User: The target is DNA repair protein RAD51 homolog 3 from Curculionidae: MKQSIPSLDLPKSKMLKLRNMGYTNVNELNSTLLNSLEIELKKPPVTKTSLELLEEEILNGCILTFNTDLDQILKDEIMPRKIVELAGVPGSGKTQISFQLCITVQLPKALGGLEGEAIYISTNNNMAPHRIEEMSEKFIKQVKDVVPGLKLSADYILKHIYVIFCNNFTELKACIKYFANFLLDKKVKLIVIDSIATPLRELNQEDRTNSLQSLLSDLQSLSNLFNFAIIITNDFTTRIKGGQSYYTPSFGDSLFHRVNTRICLSKENSVHYAELVKSIMKPPTKVSFSVF

The starting design is an 86-residue minibinder: SLLPFDGEEEEIVRELIEIAKRTGIDSVEEFKALLRVLAINKKLSPDYDEDDKELVELYEKLIDFIDDHPSVKTVAELEELVNKLA

Here is the predicted structure of the unmutated complex.
């Protein structure tokens, strides 16, 4: 059977190289030529029905927090190949929920995890290693009461959370590009960016929309290849409409349309609230919860 | 050799350049940003050892080398400079 070179789903630059050398069919290629051009032929693509794709999504599961109130709105939201935004003011629980998900992603699927590791990217030097340790120890105590045979230690949990510091947008973007190399020998099922807002605010306003779109596209492409869930945290900004001000998640519709789920966090009179504002699967809902 | 890298270090530098090209890191500013992220991630590793320290020092030396050649703007130009001075 004669297979055309364009059908190989290669990068454009490599397709152009082969075409410029005069090759048109796969049977003209040998391993020496492919190695010299750094081209690796992929196995034939697996064609899947819409039902098979849906069944795979269900089997991939989701990540839960083991907070009963939060999990009412988070069930089936935080899953591979999806972008979930946590928006809120400082102290509303963004970082604590993110740390908790970095812990729970490591659990077996039957217990609300994905049997995977986490990457936590800090963009504002707010990482507190002792806080993750405290949360890990509290979580183990909680889970041992429910699943007494579970063998999990705080040291194990901490070793399976990769913490990365990025001081600006250029570092964040380079880091995301580099993950195509880093993830090859890892079982990462969650990547957290806490926060997307800080590095974007450092950019010229005219560059923010394009830079945000480029970053989210790179994240989505990586997630499609490596099958991990994405959490981004965001802050609020003040907007004026009709002479009145109101708070809304930063970066407007350009961000809103790119995330699969938006959860807005708030704190009023020492009570934390989580509001599911955007979801394909669920109607808008608001719950109160206790921090971890 | 006019490079500030010995043979082992040069081999690592060339591998880093290849990773940058493969992952679409095209500018030296992006490449330096990657090196800073790799360096701090190594320093914060609980298993940080003397080999890791040498690698971090190489990342920092490579950043300094790039800064000493401000006319070099792209990773491709950096590779050409490394080849020329090798």
């Amino acid at each position: 059977m004669k297979q055309s070179i364009p059908s190989l789903d290669l990068p454009k630059s490599k397709m152009l190289k082969l075409r410029n050398m005069g090759y048109t069919n796969v049977n003209e290629l040998n391993s020496t030529l492919l190695n010299s051009l750094e081209i690796e032929l992929k196995k034939p693509p697996v064609t899947k029905t819409s039902l098979e794709l849906l069944e795979e999504e269900i089997l991939n599961g989701c990540i839960l927090t083991f907070n009963t109130d939060l999990d009412q709105i988070l069930k089936d939201e935080i899953m591979p190949r999806k972008i979930v935004e946590l928006a809120g003011v400082p102290g509303s629980g963004k970082t604590q929920i993110s740390f908790q998900l970095c812990i729970t992603v490591q659990l077996p699927k039957a217990l609300g995890g994905l049997e995977g590791e986490a990457i936590y990217i800090s963009t504002n030097n707010n990482m507190a290693p002792h806080r993750i340790e405290e949360m890990s120890e509290k979580f183990i105590k909680q889970v041992k009461d429910v699943v007494p045979g579970l063998k999990l230690s705080a040291d194990y949990i901490l070793k399976h959370i990769y913490v990365i510091f990025c001081n600006n947008f250029t570092e964040l973007k380079a880091c995301i590009k580099y993950f195509a190399n880093f993830l090859l020998d890892k079982k990462v099922k969650l990547i957290v960016i806490d926060s997307i807002a800080t590095p974007l605010r450092e950019l010229n306003q005219e560059d923010r929309t394009n830079s945000l779109q480029s970053l989210l596209s790179d994240l989505q492409s990586l997630s499609n290849l490596f099958n991990f869930a994405i959490i981004i945290t965001n802050d609020f900004t003040t907007r004026i409409k009709g002479g009145q001000s109101y708070y809304t998640p930063s970066f407007g519709d350009s961000l809103f349309h790119r995330v699969n789920t938006r959860i807005c966090l708030s704190k009023e009179n020492s009570v934390h609230y989580a509001e599911l504002v955007k979801s394909i699967m669920k109607p808008p809902t608001k719950v109160s919860f206790s921090v971890f | 050799s006019l490079l500030p890298f010995d043979g082992e270090e040069e081999e690592i530098v060339r591998e880093l350049i290849e990773i940058a090209k493969r992952t679409g890191i095209d500018s030296v500013e992006e490449f330096k940003a990657l090196l800073r992220v790799l360096a701090i991630n190594k320093k914060l590793s609980p298993d940080y050892d003397e080999d890791d320290k040498e690698l971090v020092e190489l990342y920092e030396k490579l950043i300094d080398f790039i800064d000493d050649h401000p006319s070099v703007k792209t990773v491709a130009e950096l590779e050409e400079l490394v080849n020329k001075l090798a």

Where do they meet?

Model: The binder's first two helices and their connecting loop lie against a target helix carrying Thr170, Glu171, Lys177, Tyr178 and Asn181. Binder helix 2 also reaches Phe165 on a target strand. All structures and outcomes here are computed predictions, and real binding may differ.

User: The first round changes the binder's glutamate 30 to aspartate. What happens?

Model: Glu30, in helix 2, forms a salt bridge with target Lys177. Predicted affinity falls sharply, and the variant cannot be placed reliably on the target. Aspartate keeps the charge but is one carbon shorter, so reach probably matters. The starting design remains the template, the best design so far, on which each substitution is made.

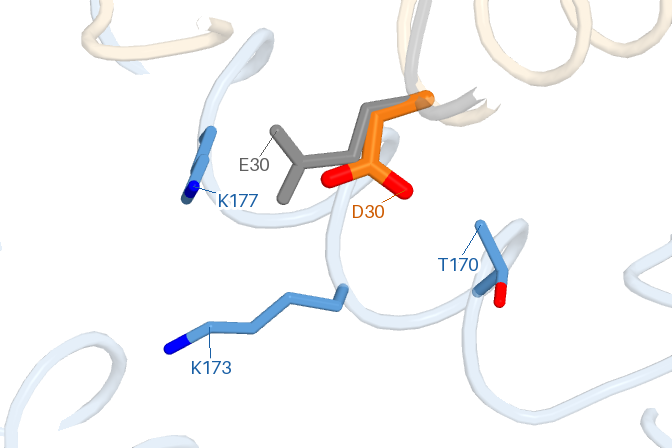
Glutamate 30 to aspartate, overlaid on the earlier pose, with the old side chain gray, the new one orange and target Thr170, Lys173 and Lys177 blue. These views use one predicted model apiece and draw its polar contacts as dashes; the text follows the consensus of the predictions, so the two can differ.

User: What about leucine 44 to lysine?

Model: Leu44, in helix 2, rests against target Phe165. The variant is expected to be a much stronger binder and becomes the template. Lys44 lies against the same ring, so the contacts alone don't explain the gain. A long, unbranched side chain may fit there more easily.

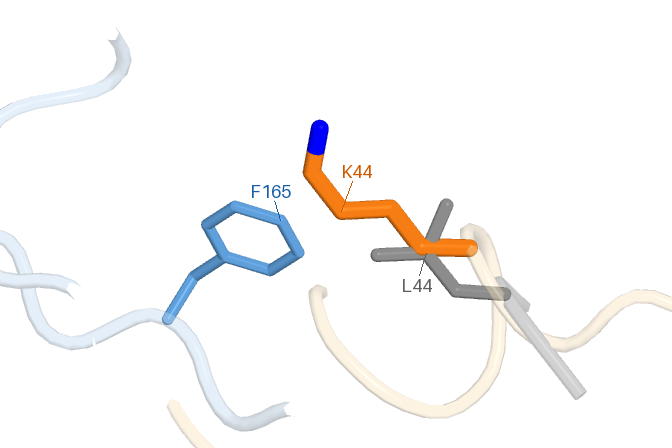
Leucine 44 to lysine, beside target Phe165.

User: And isoleucine 40 to arginine?

Model: Ile40, also in helix 2, only grazes target Phe165. Predicted affinity rises, and the substitution is carried forward. Arg40 lies against target Phe165 and Asn167, hydrogen-bonds to the Phe165 backbone and forms a salt bridge with target Glu171. Its length and charged tip probably supply enough to outweigh the loss of a backbone hydrogen bond between binder Arg22 and target Asn20.

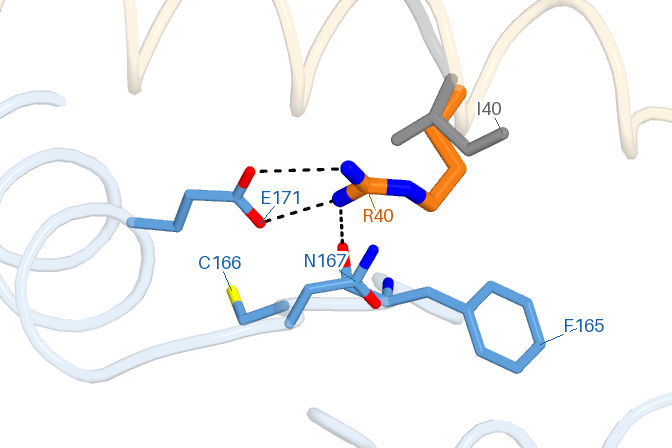
Isoleucine 40 to arginine, with target Phe165, Cys166, Asn167 and Glu171.

User: How does lysine 43 to arginine fare?

Model: Lys43, in helix 2, has no consistent contact with the target. Predicted affinity is about the same, so the template keeps lysine. Arg43 finds no lasting partner either, which likely explains why exchanging these positive residues matters little.

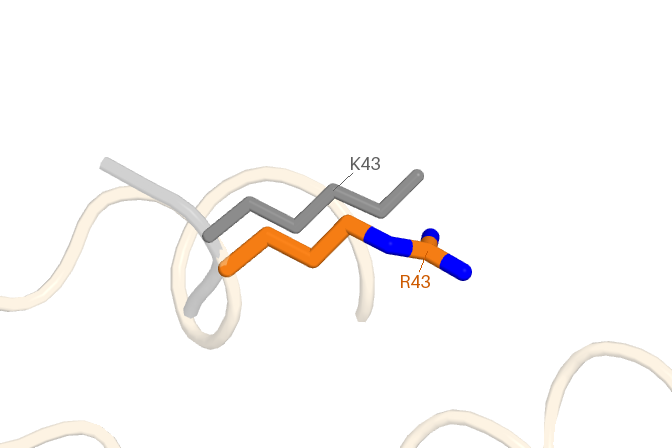
Lysine 43 to arginine, with no target residue near enough to draw.

User: What does threonine 23 to glutamine do?

Model: Thr23, in helix 1, nestles against target Lys177, Tyr178 and Asn181. This substitution is expected to hurt badly and is dropped. Of those contacts, Gln23 keeps only Lys177. Compact, branched threonine seems to fill a space that the longer, polar glutamine fits poorly.

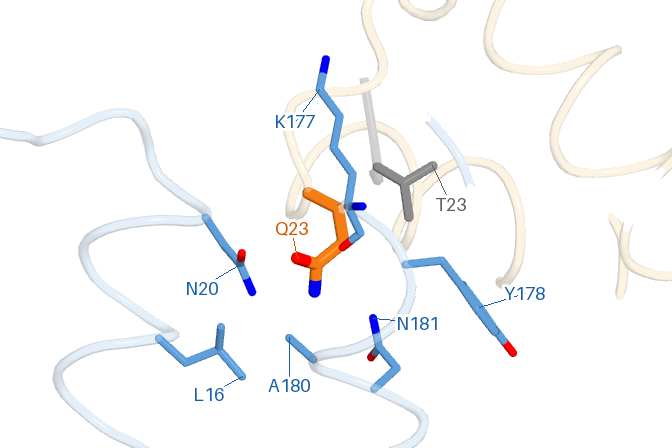
Threonine 23 to glutamine, among target residues including Lys177, Tyr178 and Asn181.

User: And glycine 24 to alanine?

Model: Gly24, in the loop after helix 1, makes a backbone hydrogen bond with target Lys177. By the model, the variant is about as likely to bind, and the template stands. Ala24 keeps the bond, which needs no side chain, and its methyl group is apparently tolerated.

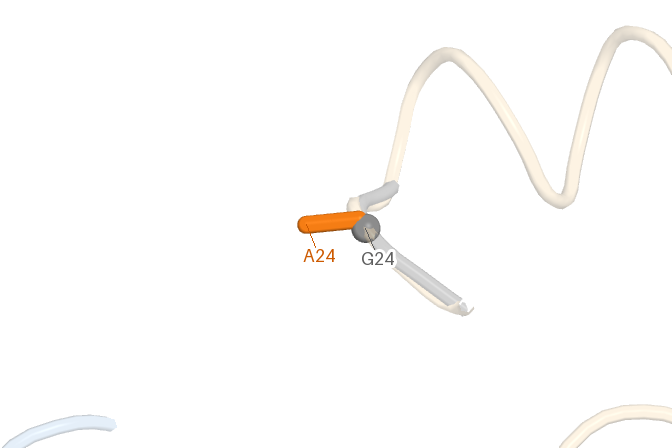
Glycine 24 to alanine, with no target residue drawn.

User: What comes of changing lysine 44 to methionine?

Model: In the current template, Lys44 touches target Phe165 and also hydrogen-bonds to target Asn125. Predicted affinity hardly moves, so lysine stays. Met44 keeps the ring contact without the hydrogen bond. This suggests that lysine's advantage over leucine comes from a flexible, unbranched shape, which methionine shares, more than from charge.

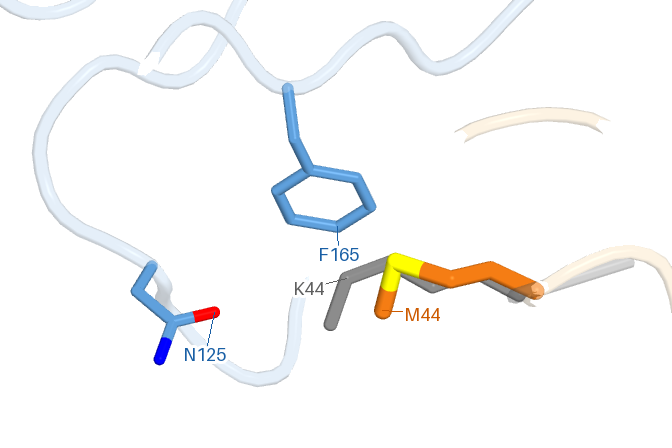
Lysine 44 to methionine, with target Asn125 and Phe165.

User: How about arginine 36 to valine?

Model: Arg36, in helix 2, just brushes target Glu171. The substitution is expected neither to help nor to hurt, and is not kept. Val36 makes similarly faint contact. Despite their opposite charges, the arginine and glutamate probably gain little from each other.

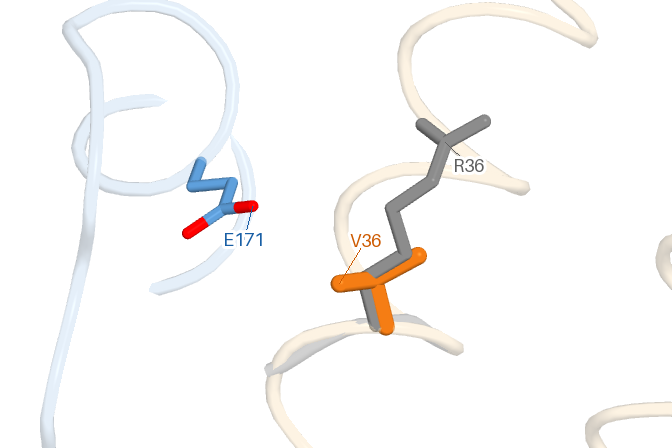
Arginine 36 to valine, near target Glu171.

User: And next door, valine 37 to phenylalanine?

Model: Val37 sits against target Glu171. The variant is far less likely to bind, by the model, so the template keeps valine. No dependable bound arrangement emerges, leaving the new contacts unknown. A plausible reason is that the aromatic ring needs more room than exists between the binder and target helices.

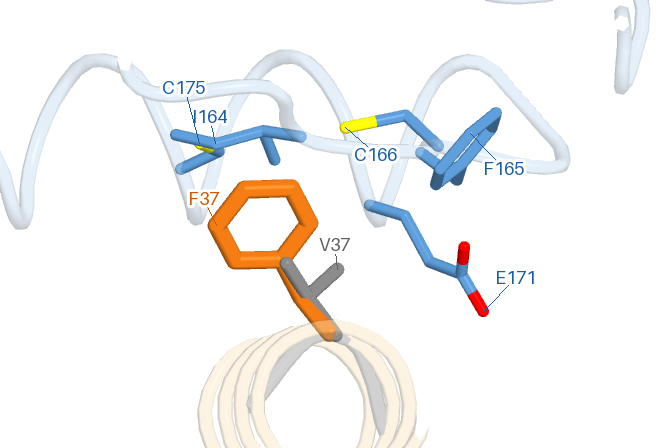
Valine 37 to phenylalanine, overlaid on the earlier pose, with target Ile164, Phe165, Cys166, Glu171 and Cys175.

User: What happens with arginine 22 to lysine?

Model: Arg22, in helix 1, hydrogen-bonds to target Asn181. Predicted affinity stays roughly level, and the template is unchanged. Lys22 loses that bond and only skims target Asn20. The bond may be worth little, as is common where water competes for polar groups.

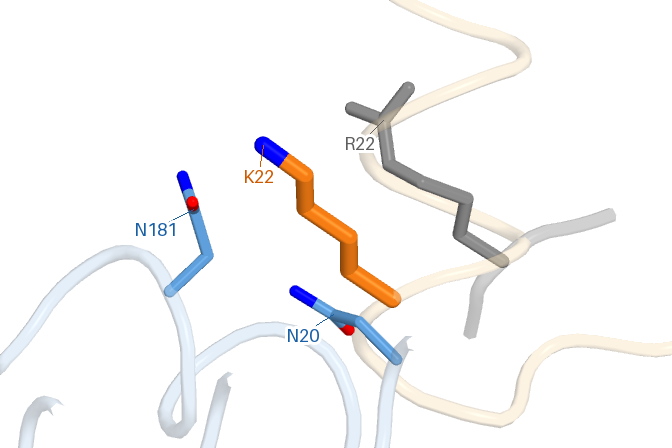
Arginine 22 to lysine, with target Asn20 and Asn181.

User: The next round combines alanine 33 to arginine, leucine 34 to tryptophan and lysine 44 to aspartate. What is the result?

Model: All three lie in helix 2. Ala33 touches target Thr170 and Glu171, Leu34 meets target Tyr178, and Lys44 contacts target Phe165 and Asn125. This is expected to be a much weaker binder, and none of the substitutions is kept. The model cannot settle on a placement for it. Arginine and tryptophan might crowd the target helix, while aspartate offers little surface to Phe165, but the blame cannot be assigned to any one.

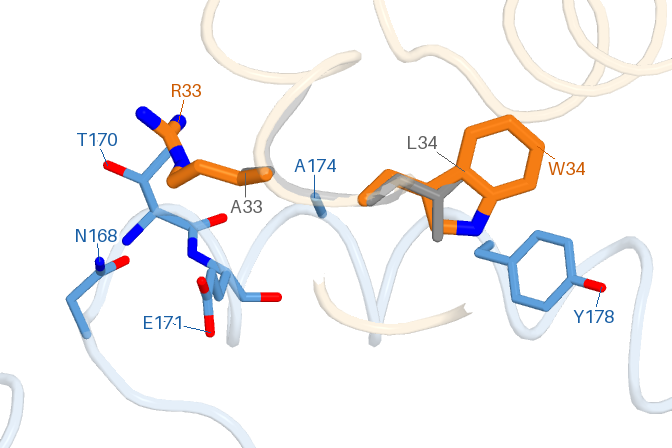
Leucine 34 to tryptophan and alanine 33 to arginine, overlaid on the earlier pose, with target Asn168, Thr170, Glu171, Ala174 and Tyr178.

User: What about isoleucine 19 to valine?

Model: Ile19, in helix 1, leans on target Tyr178 and Asn181. There is little change in predicted affinity, and isoleucine stays. Val19 holds both contacts, so the extra carbon appears dispensable.

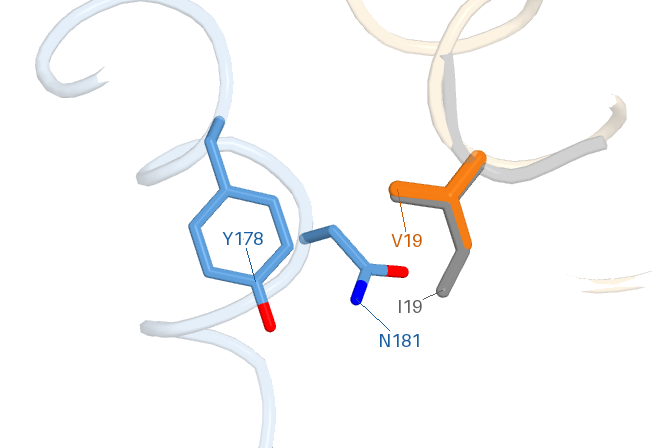
Isoleucine 19 to valine, beside target Tyr178 and Asn181.

User: And phenylalanine 31 to leucine?

Model: Phe31, in helix 2, has no regular partner on the target. The variant is expected to bind about equally well, leaving the template as it is. Leu31 has no such partner either, and presumably serves as an adequate hydrophobic replacement within the binder.

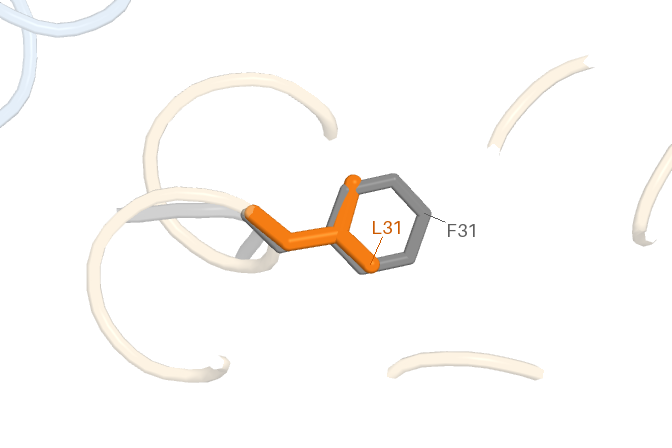
Phenylalanine 31 to leucine, with no target residue close enough to show.

User: How do leucine 38 to phenylalanine, lysine 42 to alanine and aspartate 68 to asparagine fare together?

Model: Leu38, in helix 2, contacts target Tyr178. Neither Lys42, in the same helix, nor Asp68, in helix 3, consistently touches the target. Predicted affinity is higher, and all three substitutions enter the template.

Phe38 keeps target Tyr178 and adds target Leu10 and Pro11, while Ala42 and Asn68 make no lasting contact. The binder also shifts, bringing its Leu34, Pro46 and Leu55 against target Ala174, Ser4 and Lys12, respectively. The larger ring may bridge neighboring hydrophobic surfaces, but this round cannot separate the three substitutions' effects.

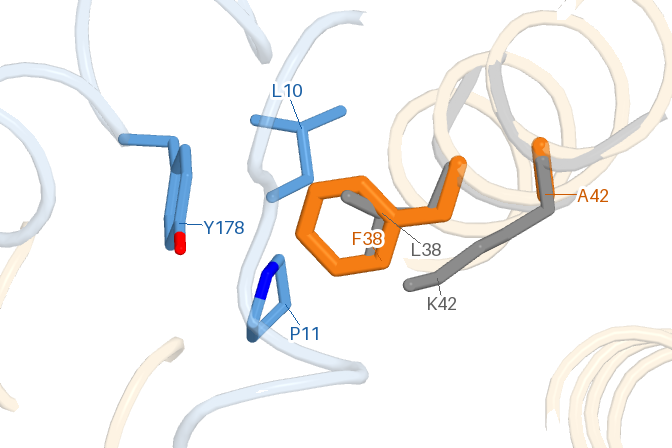
Leucine 38 to phenylalanine and lysine 42 to alanine, with the old binder overlaid on the new pose beside target Leu10, Pro11 and Tyr178.

User: Which design is best overall?

Model: That last template, which has gained Phe38, Arg40, Ala42, Lys44 and Asn68. Its predicted affinity is far higher than the starting design's, and its interface is modelled with confidence. Its sequence is: SLLPFDGEEEEIVRELIEIAKRTGIDSVEEFKALLRVFARNAKKSPDYDEDDKELVELYEKLIDFIDNHPSVKTVAELEELVNKLA

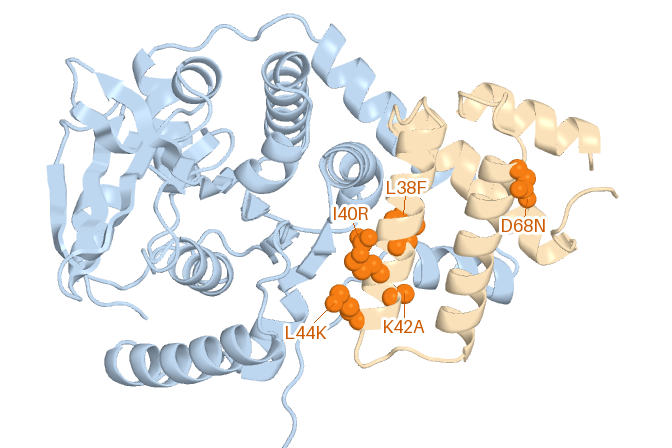
The whole final complex, with the target pale blue, the binder pale orange and side chains that differ from the start as orange spheres.

User: So what does this target want from a binder?

Model: Along the target helix, the predictions favor a close fit: compact threonine at binder position 23, glutamate at 30 to reach target Lys177, and small valine at 37. Around target Phe165 they favor length: arginine at binder position 40, which also pairs with target Glu171, and unbranched lysine or methionine at 44. Hydrophobic binder residues at 19, 34 and 38 cover target Tyr178, though phenylalanine at 38 is supported only as part of a combination.

On the binder, the predictions argue against shortening the acid at 30, placing glutamine at 23, putting a bulky ring at 37, or combining large residues at 33 and 34 with aspartate at 44.